# Editing an antibody against a bacterial DUF2171 domain-containing protein

Our target is a bacterial DUF2171 domain-containing protein: MPDTSQIKEHMDVISSDKKTVGKVDHLEGADKIKLTKQSSPDGDHHHFIPVAWIDHVDQHVHLTKSGADITAHWEHEGRK

The starting antibody Fv, with each chain numbered sequentially (H: heavy, L: light, target residues unprefixed), is: VH: EVQLVQSGAEVKKPGASVKVSCKASGYTSKTYTDYWVRQAPGQGLEWIGEIYTILDVANFNEKFKSRATLTVDTSTSTAYLELSSLRSEDTAVYYCARRHRDYYWGQGTLVTVSS VL: DIQMTQSPSSLSASVGDRVTITCKASQNISSPLAWFQQKPGKAPKGLIRSATKLQSGVPSRFSGSGSGTDFTLTISSLQPEDFATYYCQQYYSGIGTFGQGTKVEIK

Predicted starting complex, target first:
């Protein structure tokens, strides 16, 4: 079970294929990580990823999903 | 300021392939999207596909998915579109563009496909 | 797939006129919408990003509004250099779609 208490603002988020997905903005509620808009594809919008995708946390947040899977399924801030 | 410079015009026969390059200067961040658009004579803009460079993830218009390849060489800041199995209706100006907040466009590359 | 419908397809206007151009998305895209200007024989030029945000170096007579499905580009006082074709593009979720364009001509 990933320990989200170690997750801090500006930590890199790393895909299972070892690519930088983005940077943590903050934890959103109990179940999501909000990524910074500066680290998003358009530079203007936040994306959210479930904490369920976390594999482990060290200096970075490591995910169980590939970069392709992440961008295909992550939540765009405009969905709300 | 970001500038995108594309390779020169190409004349191709049906069935051939073309590879258009797009070299960027003035910005080196890896958090951008390069995308490709074409415009046939007298027609509107048609999106071909895009590549989000930091993840090396490409998405395509279904029309082009089987014939198009998008790549980026980050060491030279150059994006490439390769389009195979060319037909006369592929005659168009091909544009590269970069999106990260603001939009920057290349000058276009005319590809003419004729027998 | 998200379809973008621009209207009108063309219009005639005089210098000084207020011009409005609309785009309608086939589904809710929130705000990832851009507007571009293109003159004959030239590459497109970015005007508006994220539905409402003016790109650097673009005159303030250009403005964008809307969210969700209905978007508008407004030119508050048309200038001679503004006679061109205008396109919207949605870029929601990694697939781009252009509207068919709106040609703005001298009356």
């Amino acid at each position: 079970m990933p320990d989200t208490s170690q997750i801090k603002e500006h930590m890199d988020v790393i895909s299972s294929d070892k690519k930088t997905v983005g940077k943590v903005d903050h934890l959103e509620g109990a179940d999501k990580i909000k990524l910074t808009k500066q680290s998003s594809p358009d530079g203007d919008h936040h994306h959210f990823i479930p904490v369920a995708w976390i594999d482990h946390v060290d200096q970075h947040v490591h995910l169980t999903k590939s970069g392709a899977d992440i961008t295909a399924h992550w939540e765009h801030e405009g969905r709300k | 300021e970001v500038q995108l410079v594309q390779s020169g015009a190409e004349v191709k026969k049906p069935g051939a392939s073309v590879k258009v390059s797009c070299k960027a200067s003035g910005y080196t961040s890896k958090t951008y999207t390069d995308y490709w658009v074409r415009q046939a004579p007298g027609q509107g803009l048609e999106w071909i596909g895009e590549i989000y460079t930091i993840l090396d993830v490409a998405n395509f218009n279904e029309k082009f998915k089987s014939r198009a390849t998008l790549t980026v060489d980050t060491s030279t800041s150059t994006a490439y579109l390769e389009l195979s199995s060319l037909r006369s209706e592929d005659t168009a100006v091909y544009y590269c563009a970069r999106r990260h907040r603001d939009y920057y466009w290349g000058q276009g590359t005319l590809v003419t496909v004729s027998s | 797939d998200i379809q973008m419908t621009q209207s009108p397809s063309s219009l005639s206007a005089s210098v000084g006129d207020r011009v409005t151009i609309t785009c309608k998305a086939s589904q809710n895209i929130s705000s990832p919408l851009a507007w571009f200007q293109q003159k004959p024989g030239k590459a497109p030029k970015g005007l508006i990003r994220s539905a409402t945000k003016l790109q650097s170096g673009v005159p303030s007579r250009f403005s964008g509004s809307g969210s969700g499905t209905d978007f508008t580009l407004t030119i508050s006082s048309l200038q001679p250099e503004d006679f061109a074709t205008y396109y919207c593009q949605q870029y929601y979720s990694g697939i781009g779609t252009f509207g068919q364009g709106t040609k703005v001509e001298i009356k």

Every structure and binding outcome here is computed, not measured.

## Round 1: H:Y103T

We begin in CDR-H3, where H:Tyr103 has no lasting contact with the target. The edit is predicted to improve binding, and this design becomes the incumbent, the one we build on.

Threonine makes no lasting contact either, but H:Tyr52 now rests against Ser40, and H:Arg101 against Asp44. The benefit is probably indirect.

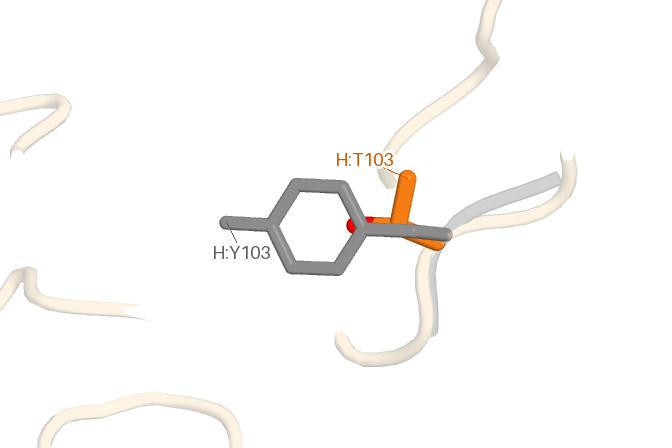
H:Y103T, with no target residue near enough to draw; close-ups show old side chains gray, new ones orange and target residues blue. In every panel, a dashed line is a polar contact in that particular model; the text goes by what most predictions agree on, which may be fewer bonds.

## Round 2: L:Y91R

L:Tyr91, in CDR-L3, lies against Asp42. Arginine here underperforms badly in silico.

The antibody can no longer be placed reliably on the target. Opposite charges attract, but burying them is costly, which may be the difficulty.

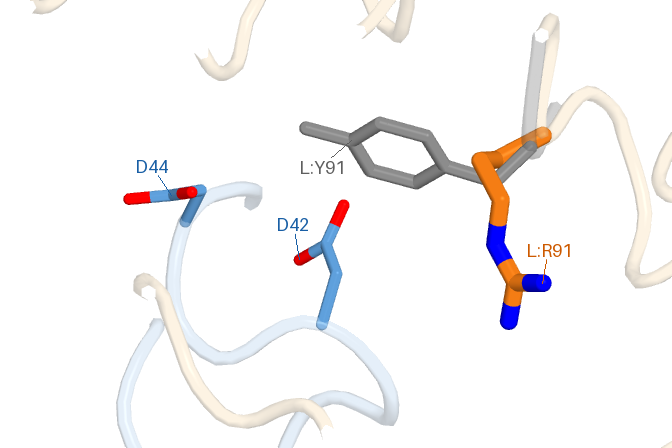
L:Y91R with target Asp42 and Asp44.

## Round 3: H:R99Y

H:Arg99 meets the same Asp42 from CDR-H3. Swapping it for tyrosine is predicted to impair binding.

Tyrosine still touches Asp42, and H:His100 gains hydrogen bonds to the target backbone. However, H:Thr31 and H:Thr33 lose theirs to Gln38 and Pro41, and H:Tyr52 leaves Ser40, apparently a poor trade.

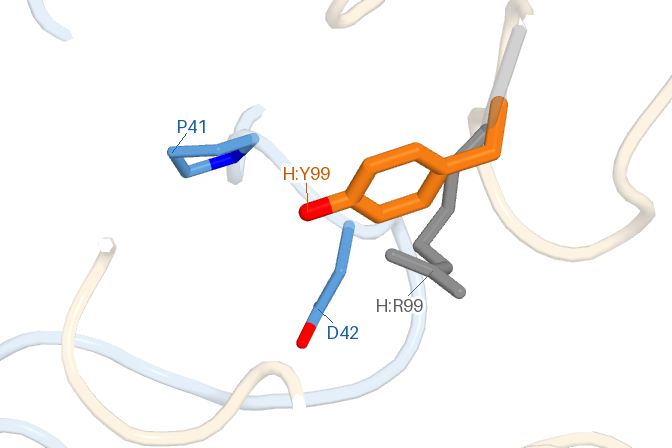
H:R99Y with target Pro41 and Asp42.

## Round 4: H:R101W

H:Arg101, also in CDR-H3, touches Gly43 and Asp44 and shares a backbone-to-backbone hydrogen bond with Asp42. With tryptophan, the design underperforms the incumbent in silico.

Those contacts all survive, and a bond to the Gly43 backbone appears, so the contacts do not explain the loss.

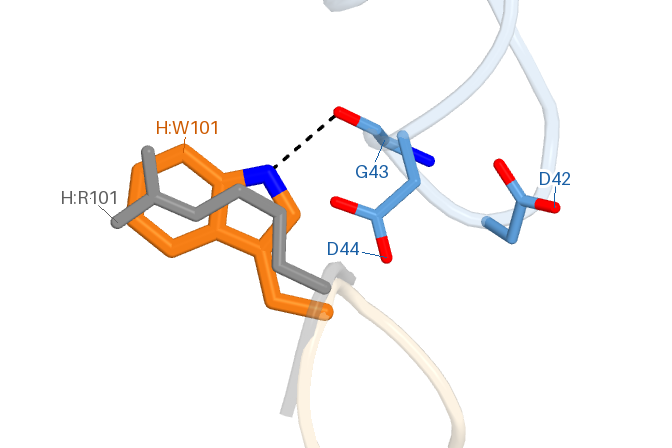
H:R101W with target Asp42, Gly43 and Asp44.

## Round 5: H:I54V and H:D56S

In CDR-H2, H:Ile54 grazes Lys19 and Thr20, and H:Asp56 grazes Lys19. Predicted binding is essentially unchanged, and the incumbent stays.

Valine and serine make the same faint contacts, suggesting a tolerant edge of the interface.

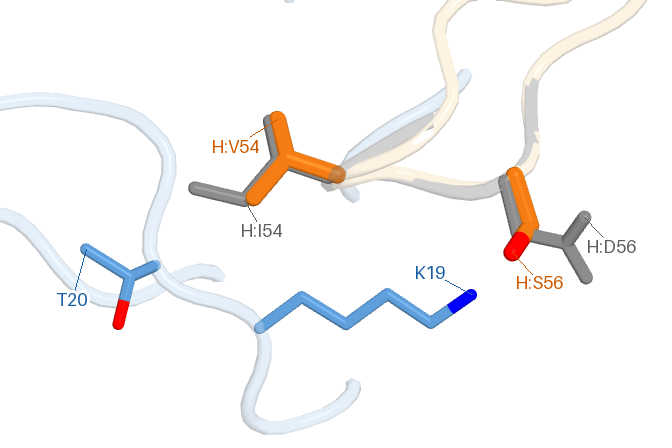
H:I54V and H:D56S with target Lys19 and Thr20.

## Round 6: H:H100N and L:P32S

H:His100 in CDR-H3 sits against Gly43, and L:Pro32 in CDR-L1 against His45 and His76. The pair outperforms the incumbent in silico, and we carry both edits forward.

Asparagine only brushes Asp42 and Gly43. Serine hydrogen-bonds to His76, which proline's side chain cannot do, while L:Ser50 switches its bond from His45 to Asp44. These bonds may help, but we cannot credit either edit alone.

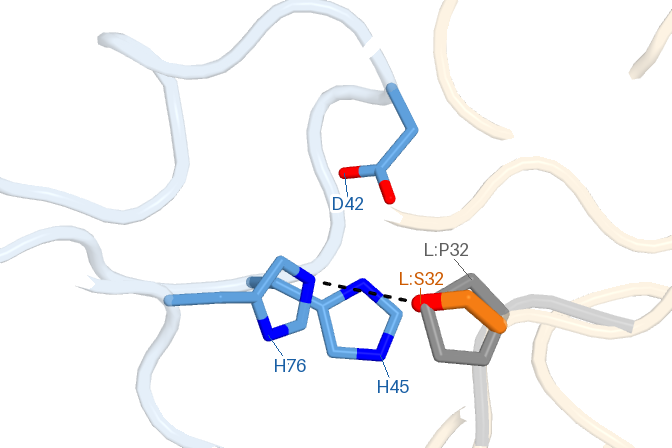
L:P32S with target Asp42, His45 and His76.

## Round 7: L:S50Q

Now take L:Ser50, in CDR-L2, with that hydrogen bond to Asp44. Glutamine is predicted to impair binding severely.

It bonds to the backbone of Asp44 and presses against Asp44 and His45. A longer side chain probably crowds this target loop.

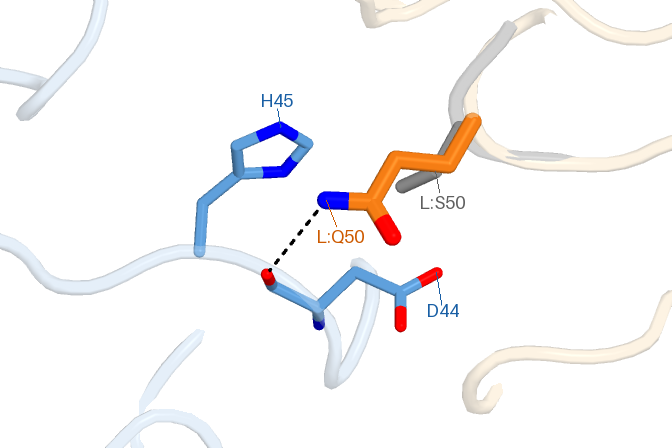
L:S50Q with target Asp44 and His45.

## Round 8: H:L55R and L:Y92F

H:Leu55 in CDR-H2 nestles against Val21 and Gly67, its backbone bonded to Lys19. L:Tyr92 in CDR-L3 touches His76. In silico, the double edit underperforms by a wide margin.

Arginine trades leucine's contacts for Thr71, phenylalanine spreads over His76, Gly78 and Arg79, and L:Ser50 loses its Asp44 bond. Losing leucine's hydrophobic fit is a plausible cause, though it is not isolated.

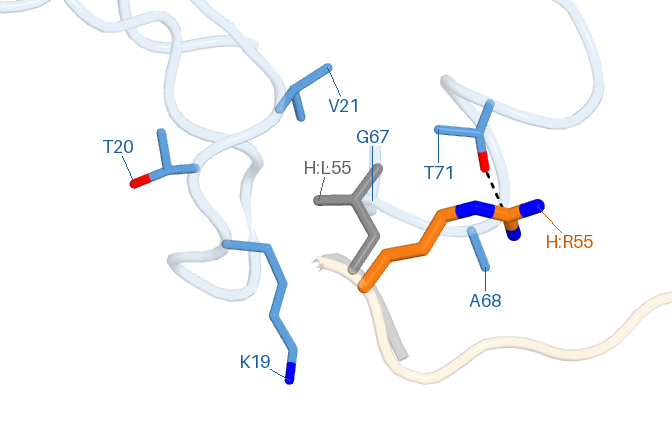
H:L55R with target Lys19, Val21, Gly67 and Thr71.

## Round 9: L:Y91K

We return to L:Tyr91, still against Asp42. Lysine is predicted to impair binding sharply.

It holds no stable target contact, and H:Tyr52 loses Thr71. Together with the arginine result, this suggests that long, positive side chains do not suit the position, despite the nearby acid.

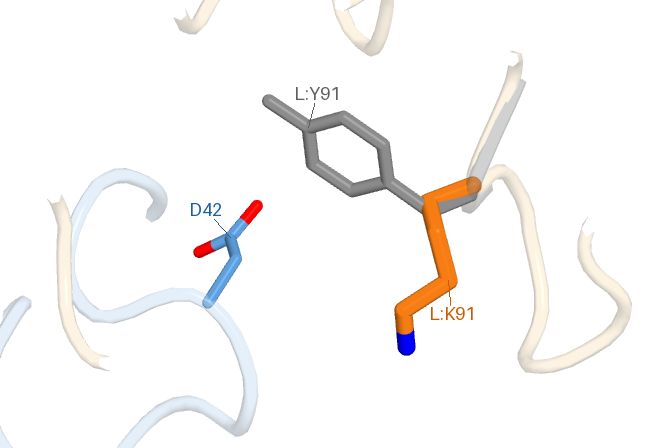
L:Y91K with target Asp42.

## Round 10: H:R101G, L:S32Y and L:R49L

H:Arg101 lies along Asp42 to Asp44, L:Ser32 bonds to His76, and the framework residue L:Arg49 forms a salt bridge with Asp44. This combination outperforms the incumbent in silico and takes its place.

Glycine keeps the backbone bond to Asp42, which needs no side chain. Tyrosine lies across His45, His47 and His76, hydrogen-bonding to His47 and the Glu77 backbone. Leucine touches Asp44, while L:Lys53 takes over the salt bridge. A ring with a hydroxyl seems well matched to these histidines, but the three edits share the credit.

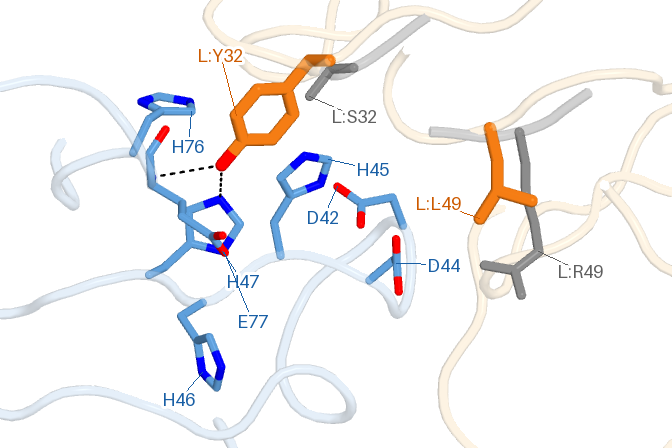
L:S32Y and L:R49L with target Asp44, His45, His47, His76 and Glu77.

## Round 11: H:L55M, H:G101N and L:Y32S

H:Leu55 contacts Lys19, Val21 and Gly67, H:Gly101 bonds to Asp42, and L:Tyr32 covers the histidines. Changing all three is predicted to impair binding greatly.

No dependable complex emerges. Removing the tyrosine ring may contribute, but serine served in an earlier incumbent, so the other edits may matter too.

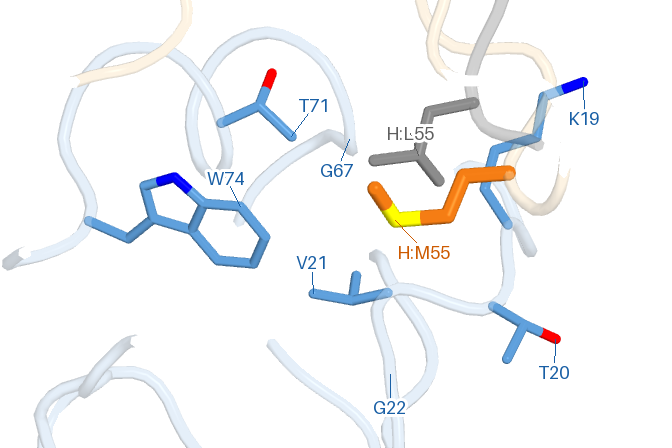
H:L55M with target Lys19, Val21, Gly67 and Thr71.

## Round 12: H:D34N and L:S31D

H:Asp34 in CDR-H1 has no persistent target contact, while L:Ser31 in CDR-L1 hydrogen-bonds to His45. The edited design underperforms in silico.

Asparagine likewise finds no steady partner, and aspartate keeps the His45 bond. Nearby, L:Tyr92 gains a bond to His76, but L:Ser93 loses one, and packing of L:Tyr32 on His47 and L:Tyr91 on His45 disappears. Either edit might loosen the fit around the histidines.

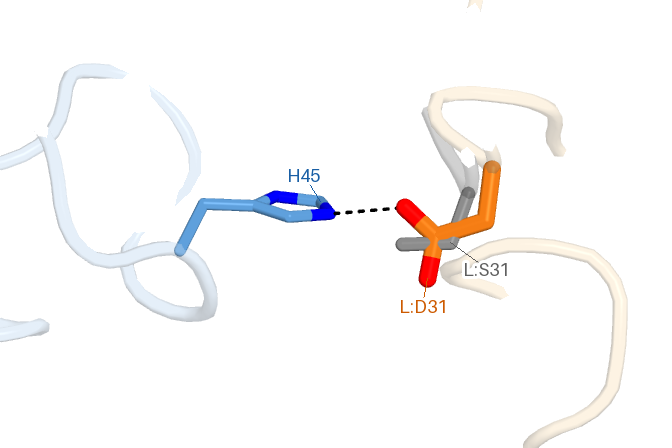
L:S31D with target His45.

## Round 13: H:Y52L and L:S30A

H:Tyr52 in CDR-H2 bonds to the Ser39 backbone and touches Ser40, Pro41 and Thr71. L:Ser30 in CDR-L1 bonds to the Glu77 backbone. The pair roughly matches the incumbent in silico and is not kept.

Leucine retains Pro41 and Thr71, and alanine meets Gly78. Several hydrogen bonds vanish, perhaps offset by a new backbone bond between H:Thr33 and Pro41.

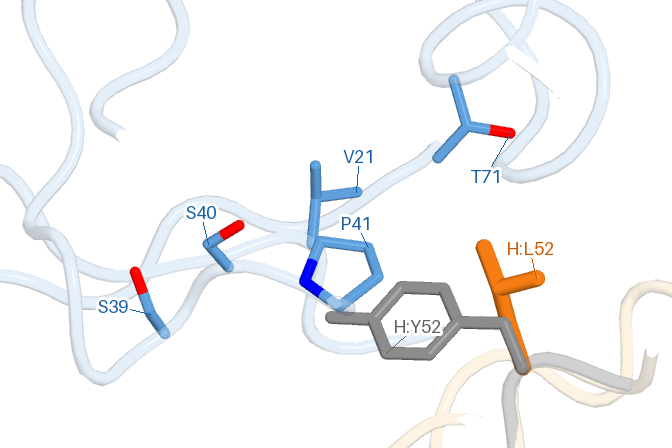
H:Y52L with target Ser39, Ser40, Pro41 and Thr71.

## Round 14: L:Y32R

L:Tyr32 engages His45, His47, His76 and Glu77. Arginine in its place underperforms drastically in silico.

The prediction gives no trustworthy arrangement of the complex. This single edit suggests that a flexible, positive side chain is a poor substitute for the ring.

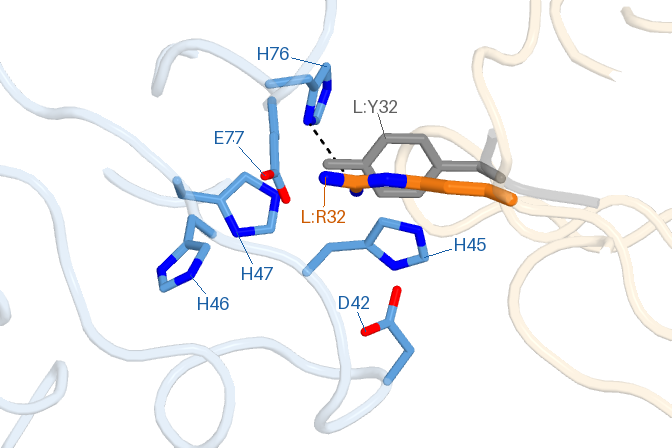
L:Y32R with target His45, His47, His76 and Glu77.

## Round 15: H:N100H

H:Asn100 only skims Asp42 and Gly43. Restoring histidine leaves predicted binding about level, so asparagine stays.

Histidine rests on Gly43 again, and L:Ser93 loses a bond to His76. The tie hints that L:P32S drove the gain in round 6, although the surroundings have since changed.

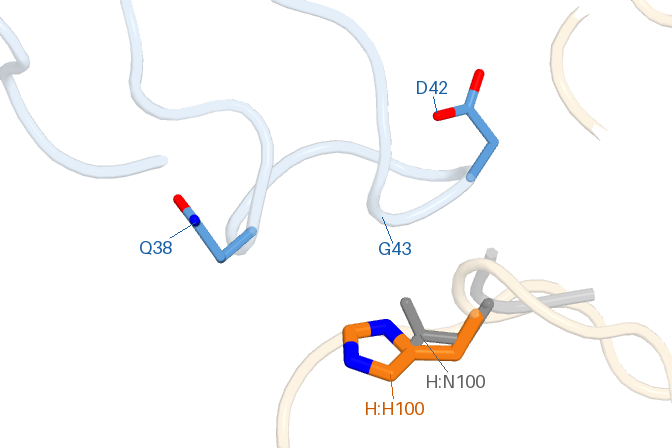
H:N100H with target Gln38, Asp42 and Gly43.

## Round 16: L:Y91I and L:S93G

In CDR-L3, L:Tyr91 touches Asp42 and His45, and L:Ser93 bonds to His76 through both backbone and side chain. The design performs much like the incumbent in silico, and neither edit is adopted.

Isoleucine still meets Asp42, and glycine keeps the backbone bond. Uncharged bulk may be enough at light-chain position 91.

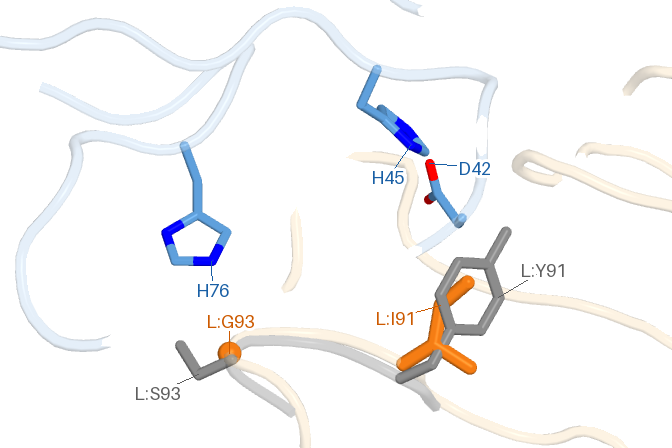
L:Y91I and L:S93G with target Asp42, His45 and His76.

## The edits carried forward

The best design comes from round 10 and carries H:H100N, H:R101G, H:Y103T, L:P32Y and L:R49L. It far outperforms the starting antibody in silico.

Its sequence is: VH: EVQLVQSGAEVKKPGASVKVSCKASGYTSKTYTDYWVRQAPGQGLEWIGEIYTILDVANFNEKFKSRATLTVDTSTSTAYLELSSLRSEDTAVYYCARRNGDTYWGQGTLVTVSS VL: DIQMTQSPSSLSASVGDRVTITCKASQNISSYLAWFQQKPGKAPKGLILSATKLQSGVPSRFSGSGSGTDFTLTISSLQPEDFATYYCQQYYSGIGTFGQGTKVEIK

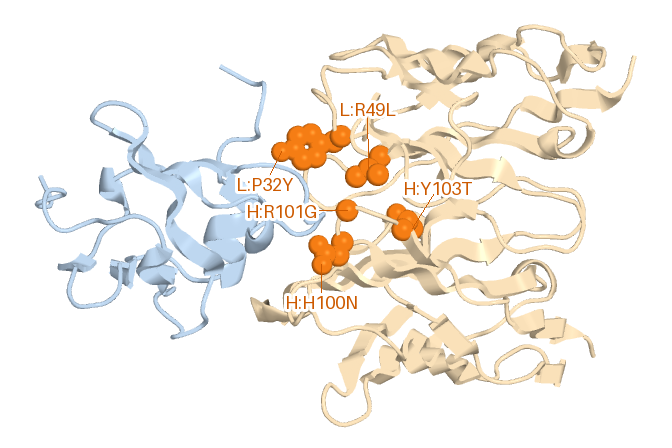
The final complex, with the target pale blue, the binder pale orange and side chains that differ from the start as orange spheres.

So what does this target want? The predictions favor a binder that holds the loop from Pro41 to His45 and covers the neighboring histidines. That means an aromatic, hydrogen-bonding side chain at L:Tyr32, a small polar one at L:Ser50 and uncharged bulk at L:Tyr91. Asp42 is met by H:Arg99 and the backbone of H:Gly101, while L:Lys53 supplies a positive partner for Asp44. Leucine appears preferred at H:Leu55, beside Val21 and Gly67, though that evidence comes only from combined edits.

The predictions disfavor arginine or lysine in place of L:Tyr91, arginine for L:Tyr32, glutamine for L:Ser50, and the large aromatics tried at heavy-chain positions 99 and 101. On this surface, neither an opposite charge nor an extra contact guarantees better predicted binding.